The target is a bacterial nicotinamidase-related amidase.

Target sequence: MTDMALVFIDVQKGFTATTWGERNNPMAEHRMKELLQYWREKKRLIIHVQHASKEISSPLHPAKSGFAFQDSFEPLPGEWHVIKSVNSAFIGTGLHVKLREHHIEDLVFAGLTTPHCVSTTVRMAANYGYNCTVVEDATAAFRMQDHRGEWLSAEESHQFALAHLHQEFAHVQSTSSLVREQAEVESLFYD

Starting minibinder: SKEEILRRILQEFVDAGKITPHDYKSQLVYLMQQGTDTPEEIEELARTTLEAFAAALARDREARR

In silico complex, binder last:
């Protein structure tokens, strides 16, 4: 049984701006911190993905303060740091090659946003053959308009994105279920 | 070299307290990926980006007070 790598997608200050509107999962960063603490305690691989928008007006553009990681989510020595400019963390980053070189097969995804960068990266990881898990309460979405101008709530967008990933691309778990499962596996090996 | 120019400029901003060591790393990776060819292009983009970034950080610190 191999250790899972934890992948944080775009946990940056730019997503705290009020201009995004309604977000679901107000506790998502708290759940991300629980995962982060567990992975650091177990000395497992943590990968921090940072989005560098090419659009100067984006809060995630490198000239904006929003480009910085949120407090507490800065990479520590030994943790990986990946910068992307599109929705997939695999495009233009060398992430796939580096994962292969380190024999990583299992990935856990948390971060922002469920329907966009998380979904795109997870779908691509699954197509590469990684065993993917998405943590439902450690990801979040914002409200959005559909192509007819009708509002989709943050929760609806989040749940539709998870449904599209479920079974086809990833396992969907809560933070507590994942941590409990990992702790139970370790207990069996050390008993 | 491009990396030498960028590291010099980034260290200047870190030494001035305008950006953090974490910001240094993020901006180095970003600026290395840009299609700048001459020392003048490299320095212009780096200083433009970093001045804007540092100014935005300073405004955010003022707003939190």
């Amino acid at each position: 049984m191999t250790d899972m790598a934890l992948v944080f997608i775009d946990v940056q200050k730019g997503f705290t701006a009020t201009t995004w509107g309604e977000r679901n999962n107000p506790m998502a960063e708290h759940r991300m911190k629980e995962l982060l603490q567990y992975w650091r305690e177990k000395k497992r691989l943590i990968i921090h993905v940072q989005h560098a928008s090419k659009e100067i007006s984006s809060p995630l553009h490198p000239a904006k303060s929003g480009f910085a990681f949120q407090d507490s989510f800065e990479p520590l020595p030994g943790e990986w740091h990946v910068i992307k400019s599109v929705n997939s963390a695999f495009i233009g980053t060398g992430l796939h090659v580096k994962l292969r070189e380190h024999h990583i097969e299992d990935l856990v995804f948390a971060g922002l946003t469920t329907p966009h960068c998380v979904s795109t990266t997870v779908r691509m990881a699954a197509n590469y053959g990684y065993n993917c898990t998405v943590v439902e309460d450690a990801t979040a979405a914002f409200r959005m308009q559909d192509h007819r101008g009708e509002w989709l709530s943050a929760e609806e967008s989040h749940q539709f994105a998870l449904a599209h990933l479920h079974q086809e691309f990833a396992h969907v778990q809560s933070t507590s279920s994942l941590v409990r499962e990992q702790a139970e596996v370790e207990s069996l090996f050390y008993d | 070299s491009k990396e030498e120019i960028l590291r010099r400029i980034l260290q200047e901003f870190v030494d001035a307290g305008k950006i953090t060591p974490h910001d240094y790393k993020s901006q180095l990776v970003y600026l290395m990926q840009q299609g700048t060819d001459t020392p003048e292009e490299i320095e212009e983009l780096a200083r433009t980006t970093l001045e804007a970034f540092a100014a935005a950080l300073a405004r955010d610190r003022e707003a939190r007070r």

However plausible they look, the structures and binding effects described here are computed predictions, not measurements.

Relative to the starting design, would editing the binder's valine 29 to leucine and aspartate 60 to arginine be expected to raise or lower binding? Lower it, most likely, and by a lot. Val29, on helix 2, rests against target Ile83, while Asp60, on helix 3, hydrogen-bonds to target Ser65. The variant has no reliable placement on the target. A long, positive arginine may be unable to keep that bond, but either edit could be responsible. The starting sequence remains the working design.

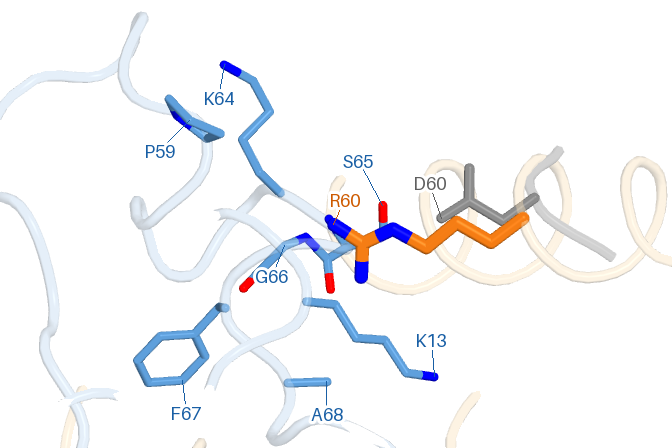
Aspartate 60 to arginine, overlaid on the earlier pose near target Lys13, Lys64 and Ser65, with the old side chain gray, the new one orange and target residues blue. Dashes in these pictures mark polar contacts in a single prediction; the discussion ignores those that don't recur across predictions.

Would tyrosine 30 to tryptophan, with threonine 49 to valine, strengthen the binder's grip? Yes, it is predicted to strengthen binding. On helix 2, Trp30 keeps the tyrosine's contacts with target Ala52 and Pro62 and also reaches Ile83. On helix 3, Val49 sits against target Pro62 and Ala63, as threonine did. A broader ring and the loss of a hydroxyl plausibly suit these nonpolar surfaces, though this round cannot divide the credit. Both edits enter the working design.

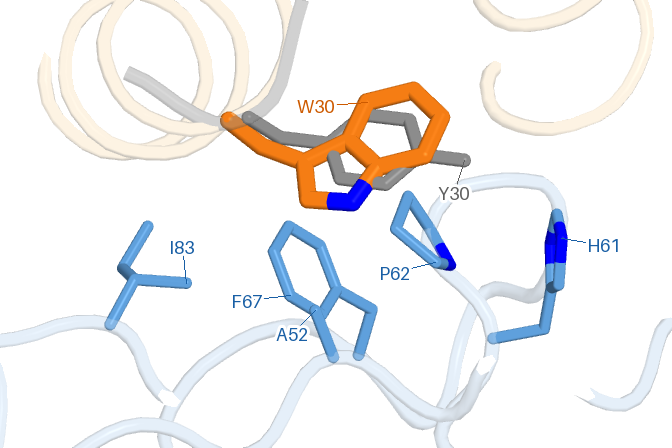
Tyrosine 30 to tryptophan, beside target Ala52, Pro62 and Ile83.

Tighter or looser binding after serine 26 to glutamate and leucine 57 to phenylalanine? Much looser, by prediction. In the working design, Ser26 hydrogen-bonds to target Gln50 and Leu57 lies against target Ser65. With the edits, no convincing complex emerges. Both replacements are bulkier and one adds a charge, so crowding or a poorly accommodated carboxylate may be the cause. Neither is kept.

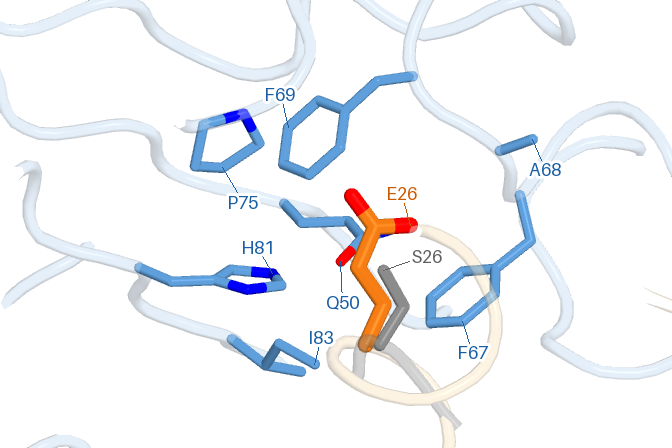
Serine 26 to glutamate, overlaid on the earlier pose near target Gln50, Phe67 and His81.

What consequence do alanine 52 to phenylalanine and leucine 57 to serine have for the binder? Predicted binding becomes far weaker. The binder's Ala52 and Leu57, both on helix 3, meet target Ala63 and Ser65 respectively, and their replacements cannot be placed with confidence. The ring might crowd the target's loop, or the small serine might give up useful packing. Both edits are dropped.

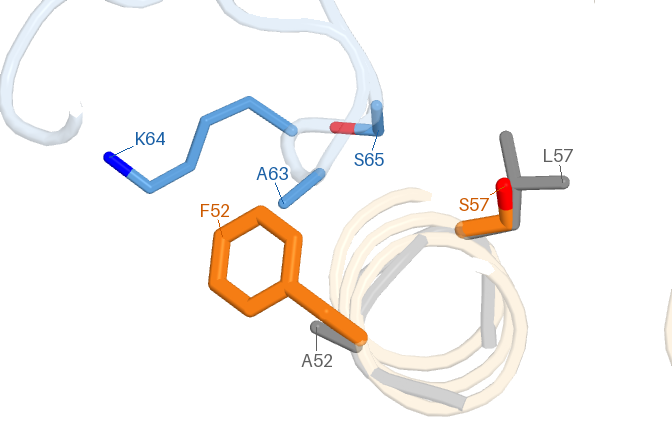
Alanine 52 to phenylalanine and leucine 57 to serine, overlaid on the earlier pose beside target Ala63, Lys64 and Ser65.

Would swapping the working design for a variant with histidine 22 to asparagine and glutamine 27 to tryptophan improve binding? No, a large setback is predicted. On helix 2, His22 leans on target Glu74, while Gln27 hydrogen-bonds to the backbone of target Pro62 and lies against Phe67. The variant's position is uncertain. A rigid indole may fit poorly where a slender amide sits, although losing His22 could matter too. The working design stands.

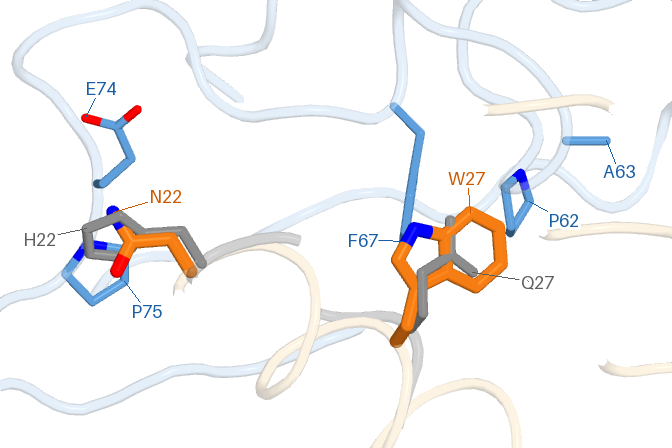
Glutamine 27 to tryptophan and histidine 22 to asparagine, overlaid on the earlier pose near target Pro62, Phe67 and Glu74.

How is binding affected by glutamine 33 to arginine? Very negatively, according to the prediction. The binder's Gln33 only grazes target Ile83, yet this edit alone leaves no dependable bound arrangement. So faint a contact does not explain the loss, though arginine's length or charge may be unwelcome here. Gln33 stays.

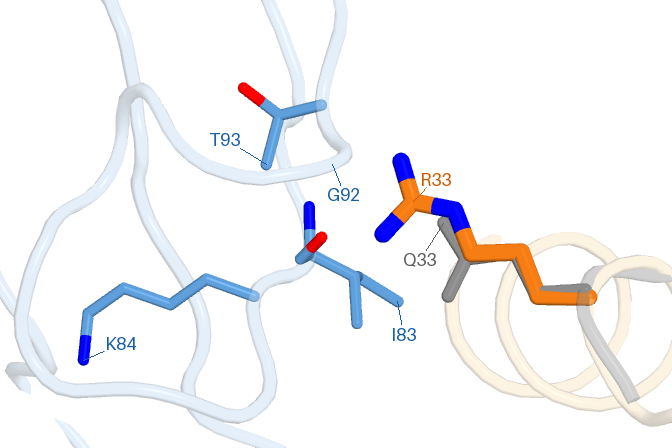
Glutamine 33 to arginine, overlaid on the earlier pose near target Ile83, Lys84 and Gly92.

Relative to the working design, would glutamine 27 to leucine and alanine 52 to phenylalanine be expected to raise or lower binding? Lower it sharply, most likely. Leucine's side chain cannot make Gln27's hydrogen bond to target Pro62, and phenylalanine again puts bulk beside target Ala63. Either could account for the result, and there is no trustworthy structure to settle it. Neither edit carries forward.

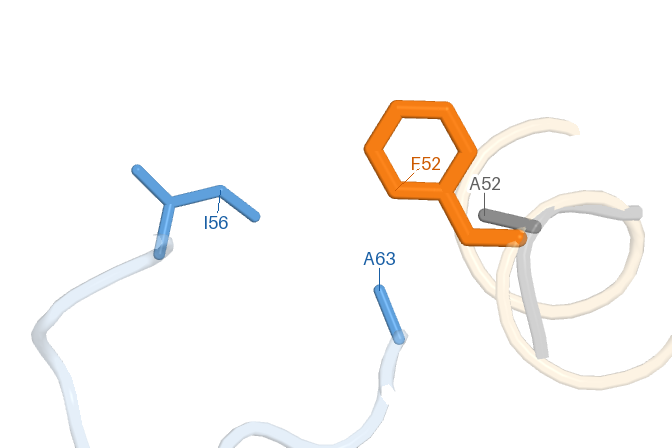
Alanine 52 to phenylalanine, overlaid on the earlier pose near target Ile56 and Ala63.

Would alanine 56 to serine strengthen how the binder grips the target? Yes, the modelled grip is stronger. Ala56, on helix 3, simply rests against target Ser65. Ser56 keeps that contact, adds packing against target Lys64, and hydrogen-bonds to both the backbone and the side chain of Ser65. The gain probably comes from a small hydroxyl finding polar partners already within reach. Ser56 joins the working design.

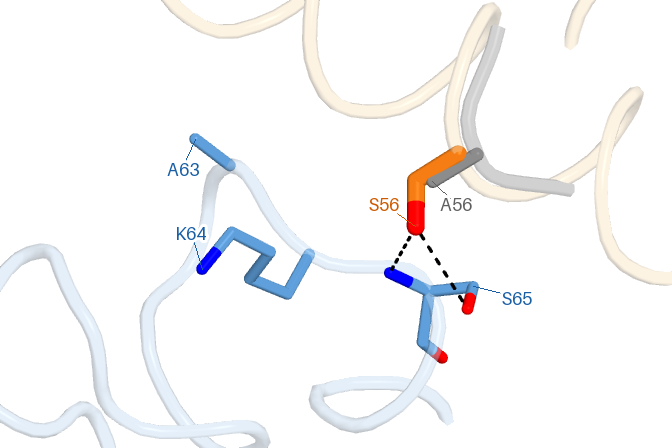
Alanine 56 to serine, beside target Ala63, Lys64 and Ser65.

Tighter or looser after aspartate 23 to leucine and tryptophan 30 to leucine? Far looser, as computed. The binder's Asp23 merely brushes target Ala68, whereas Trp30 spans target Ala52, Pro62 and Ile83. The variant finds no clear seat. Losing the broad ring is a reasonable suspect, but the round also removes a charge at position 23. Both edits are set aside.

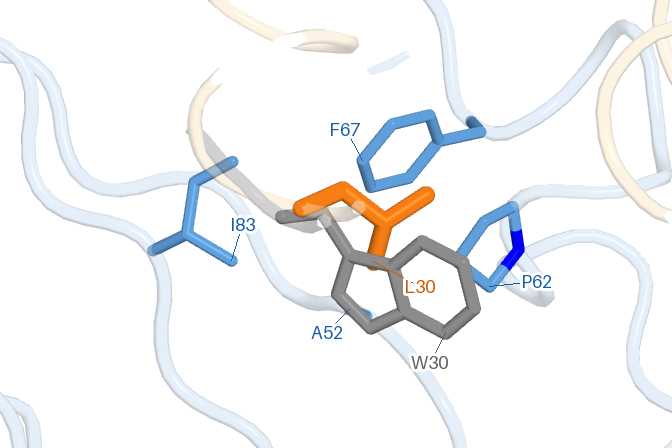
Tryptophan 30 to leucine, overlaid on the earlier pose near target Ala52, Pro62 and Ile83.

What consequence does valine 29 to isoleucine have for binding? It is predicted to become stronger. The binder's Ile29 retains valine's contact with target Ile83 and extends to His81, a neighbouring strand residue. Isoleucine keeps valine's branching next to the backbone and adds one carbon, which appears to fill spare room. The working design takes up this edit.

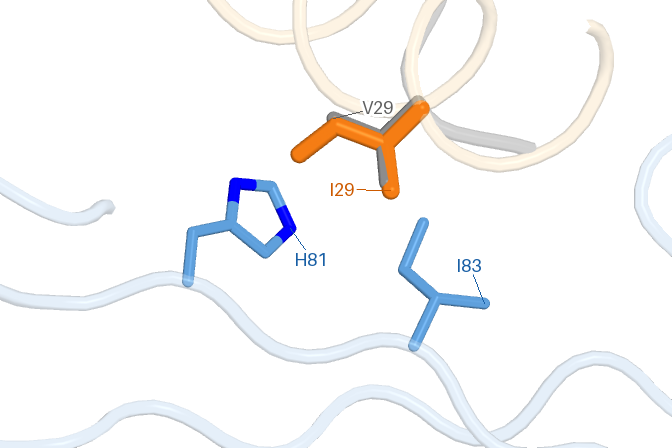
Valine 29 to isoleucine, beside target His81 and Ile83.

Would trading the working design for the glutamine 27 to histidine variant be an improvement? No, it is a major predicted setback. Gln27 engages the target's Pro62 backbone and Phe67, and with histidine there the binder no longer docks convincingly. Histidine can donate a hydrogen bond too, so this single edit suggests that glutamine's reach and shape matter as well as its polarity. Gln27 is retained.

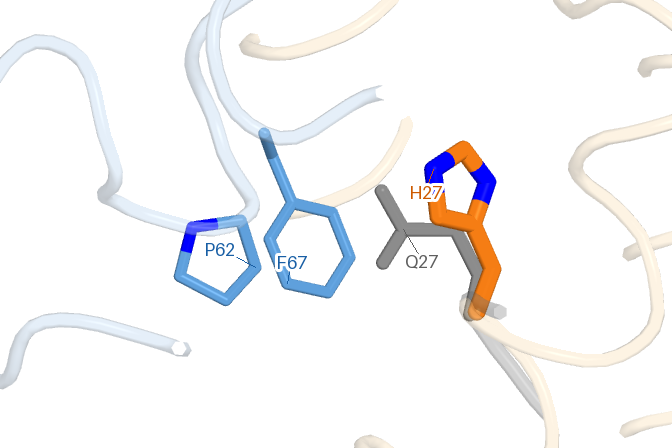
Glutamine 27 to histidine, overlaid on the earlier pose near target Pro62 and Phe67.

How is binding affected when glutamine 27 to histidine comes with alanine 52 to glycine? Negatively, and the computed drop is large. Besides losing the amide that bonds to target Pro62, the binder loses the methyl group facing target Ala63, and its placement is again unresolved. Judging from the previous round, histidine alone could explain this. Neither edit is adopted.

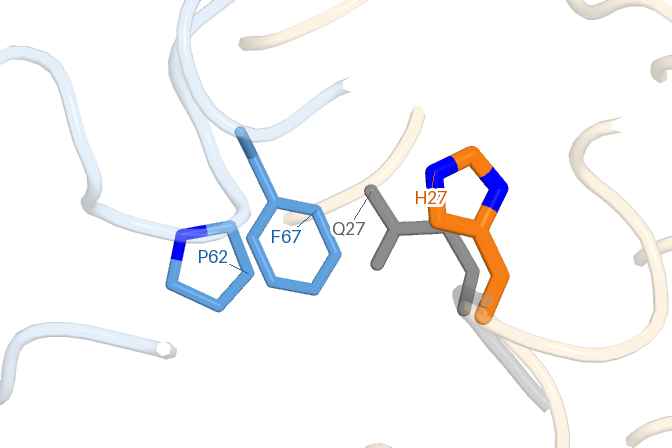
Glutamine 27 to histidine in the paired variant, overlaid on the earlier pose beside target Pro62 and Phe67.

Would lysine 25 to asparagine, together with glutamine 27 to histidine, be expected to raise or lower binding? Lower it greatly, most likely. Here the binder is modelled in a different pose. Lys25's light touch on target His81 gives way to no lasting contact from Asn25, and His27 leaves target Pro62 and Phe67 to skim His81 and Ile83. This fits the idea that Gln27 helps position helix 2. The working design is unchanged.

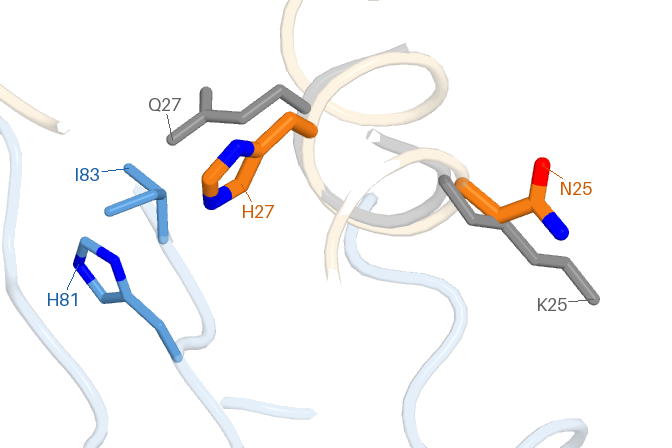
Glutamine 27 to histidine and lysine 25 to asparagine, with the old binder overlaid on the new pose near target His81 and Ile83.

Would alanine 54 to valine and serine 56 to aspartate strengthen the grip? No, predicted binding stays roughly where it was. Binder position 54 makes no consistent target contact with either side chain. Asp56 reproduces serine's packing against target Lys64 and Ser65 and its hydrogen bonds to Ser65, suggesting that another short polar residue can do the same job. The working design keeps Ala54 and Ser56.

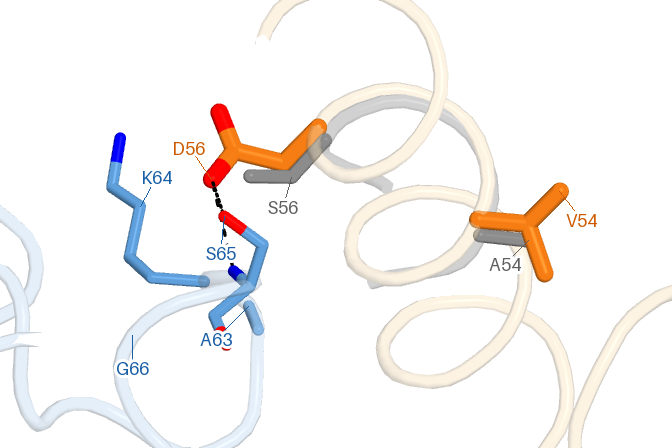
Serine 56 to aspartate and alanine 54 to valine, shown with target Ala63, Lys64, Ser65 and Gly66.

Tighter or looser binding after alanine 52 to glycine on its own? Neither, really, in the prediction. The binder's Gly52 has only a glancing contact with target Ala63, while its Phe53 gains packing against target Ala68, perhaps in compensation. This also points to His27 as the source of the loss when the two edits were paired. Ala52 stays.

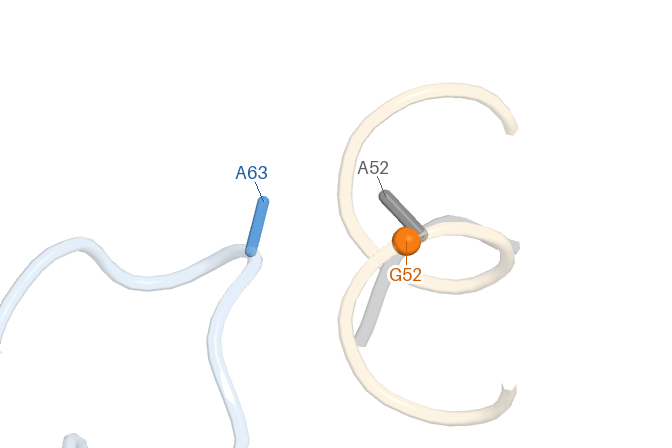
Alanine 52 to glycine, beside target Ala63.

The best design overall combines valine 29 to isoleucine, tyrosine 30 to tryptophan, threonine 49 to valine and alanine 56 to serine. It is predicted to bind far better than the start, with a confidently modelled interface.

Final sequence: SKEEILRRILQEFVDAGKITPHDYKSQLIWLMQQGTDTPEEIEELARTVLEAFAASLARDREARR

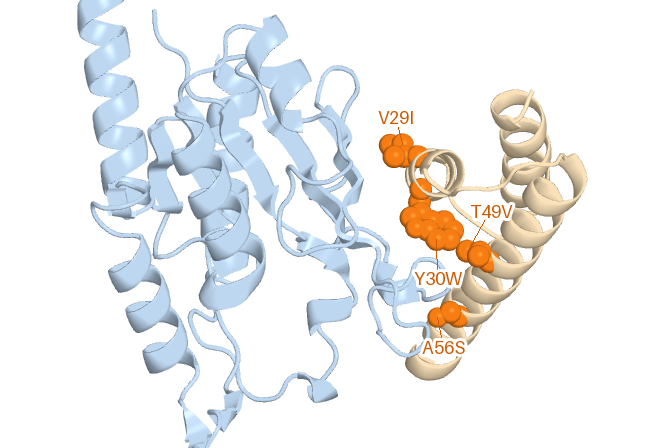
The whole final complex, with the target pale blue, the binder pale orange and the side chains that differ from the start as orange spheres.

Against this target, the predictions favor a binder whose helix 2 combines nonpolar packing with well-placed hydrogen bonds. That means isoleucine at 29 against target His81 and Ile83, and a broad aromatic at 30 across target Ala52, Pro62 and Ile83. It also means glutamine at 27 and 33, which in the final model bond to the backbones of target Pro62 and Ile83 respectively. The binder's small Ser26 bonds to target Gln50, and its His22 meets target Glu74.

On helix 3, they favor a close fit to the target stretch from Pro62 to Ser65. The binder's Val49, tested only alongside Trp30, covers Pro62 and Ala63, and its Phe53 lies along Ala63 to Ser65 with a backbone hydrogen bond to Ala63. Binder position 52 accepts alanine or glycine, while 56 suits a short hydrogen-bonding residue, serine or aspartate, which joins Leu57 and Asp60 around target Ser65.

The predictions argue most clearly against histidine at 27 and arginine at 33. Other replacements for Gln27, leucine at 30, and bulkier residues at 26, 52, 57 or 60 also call for caution, though each was seen to fare badly only alongside a second edit.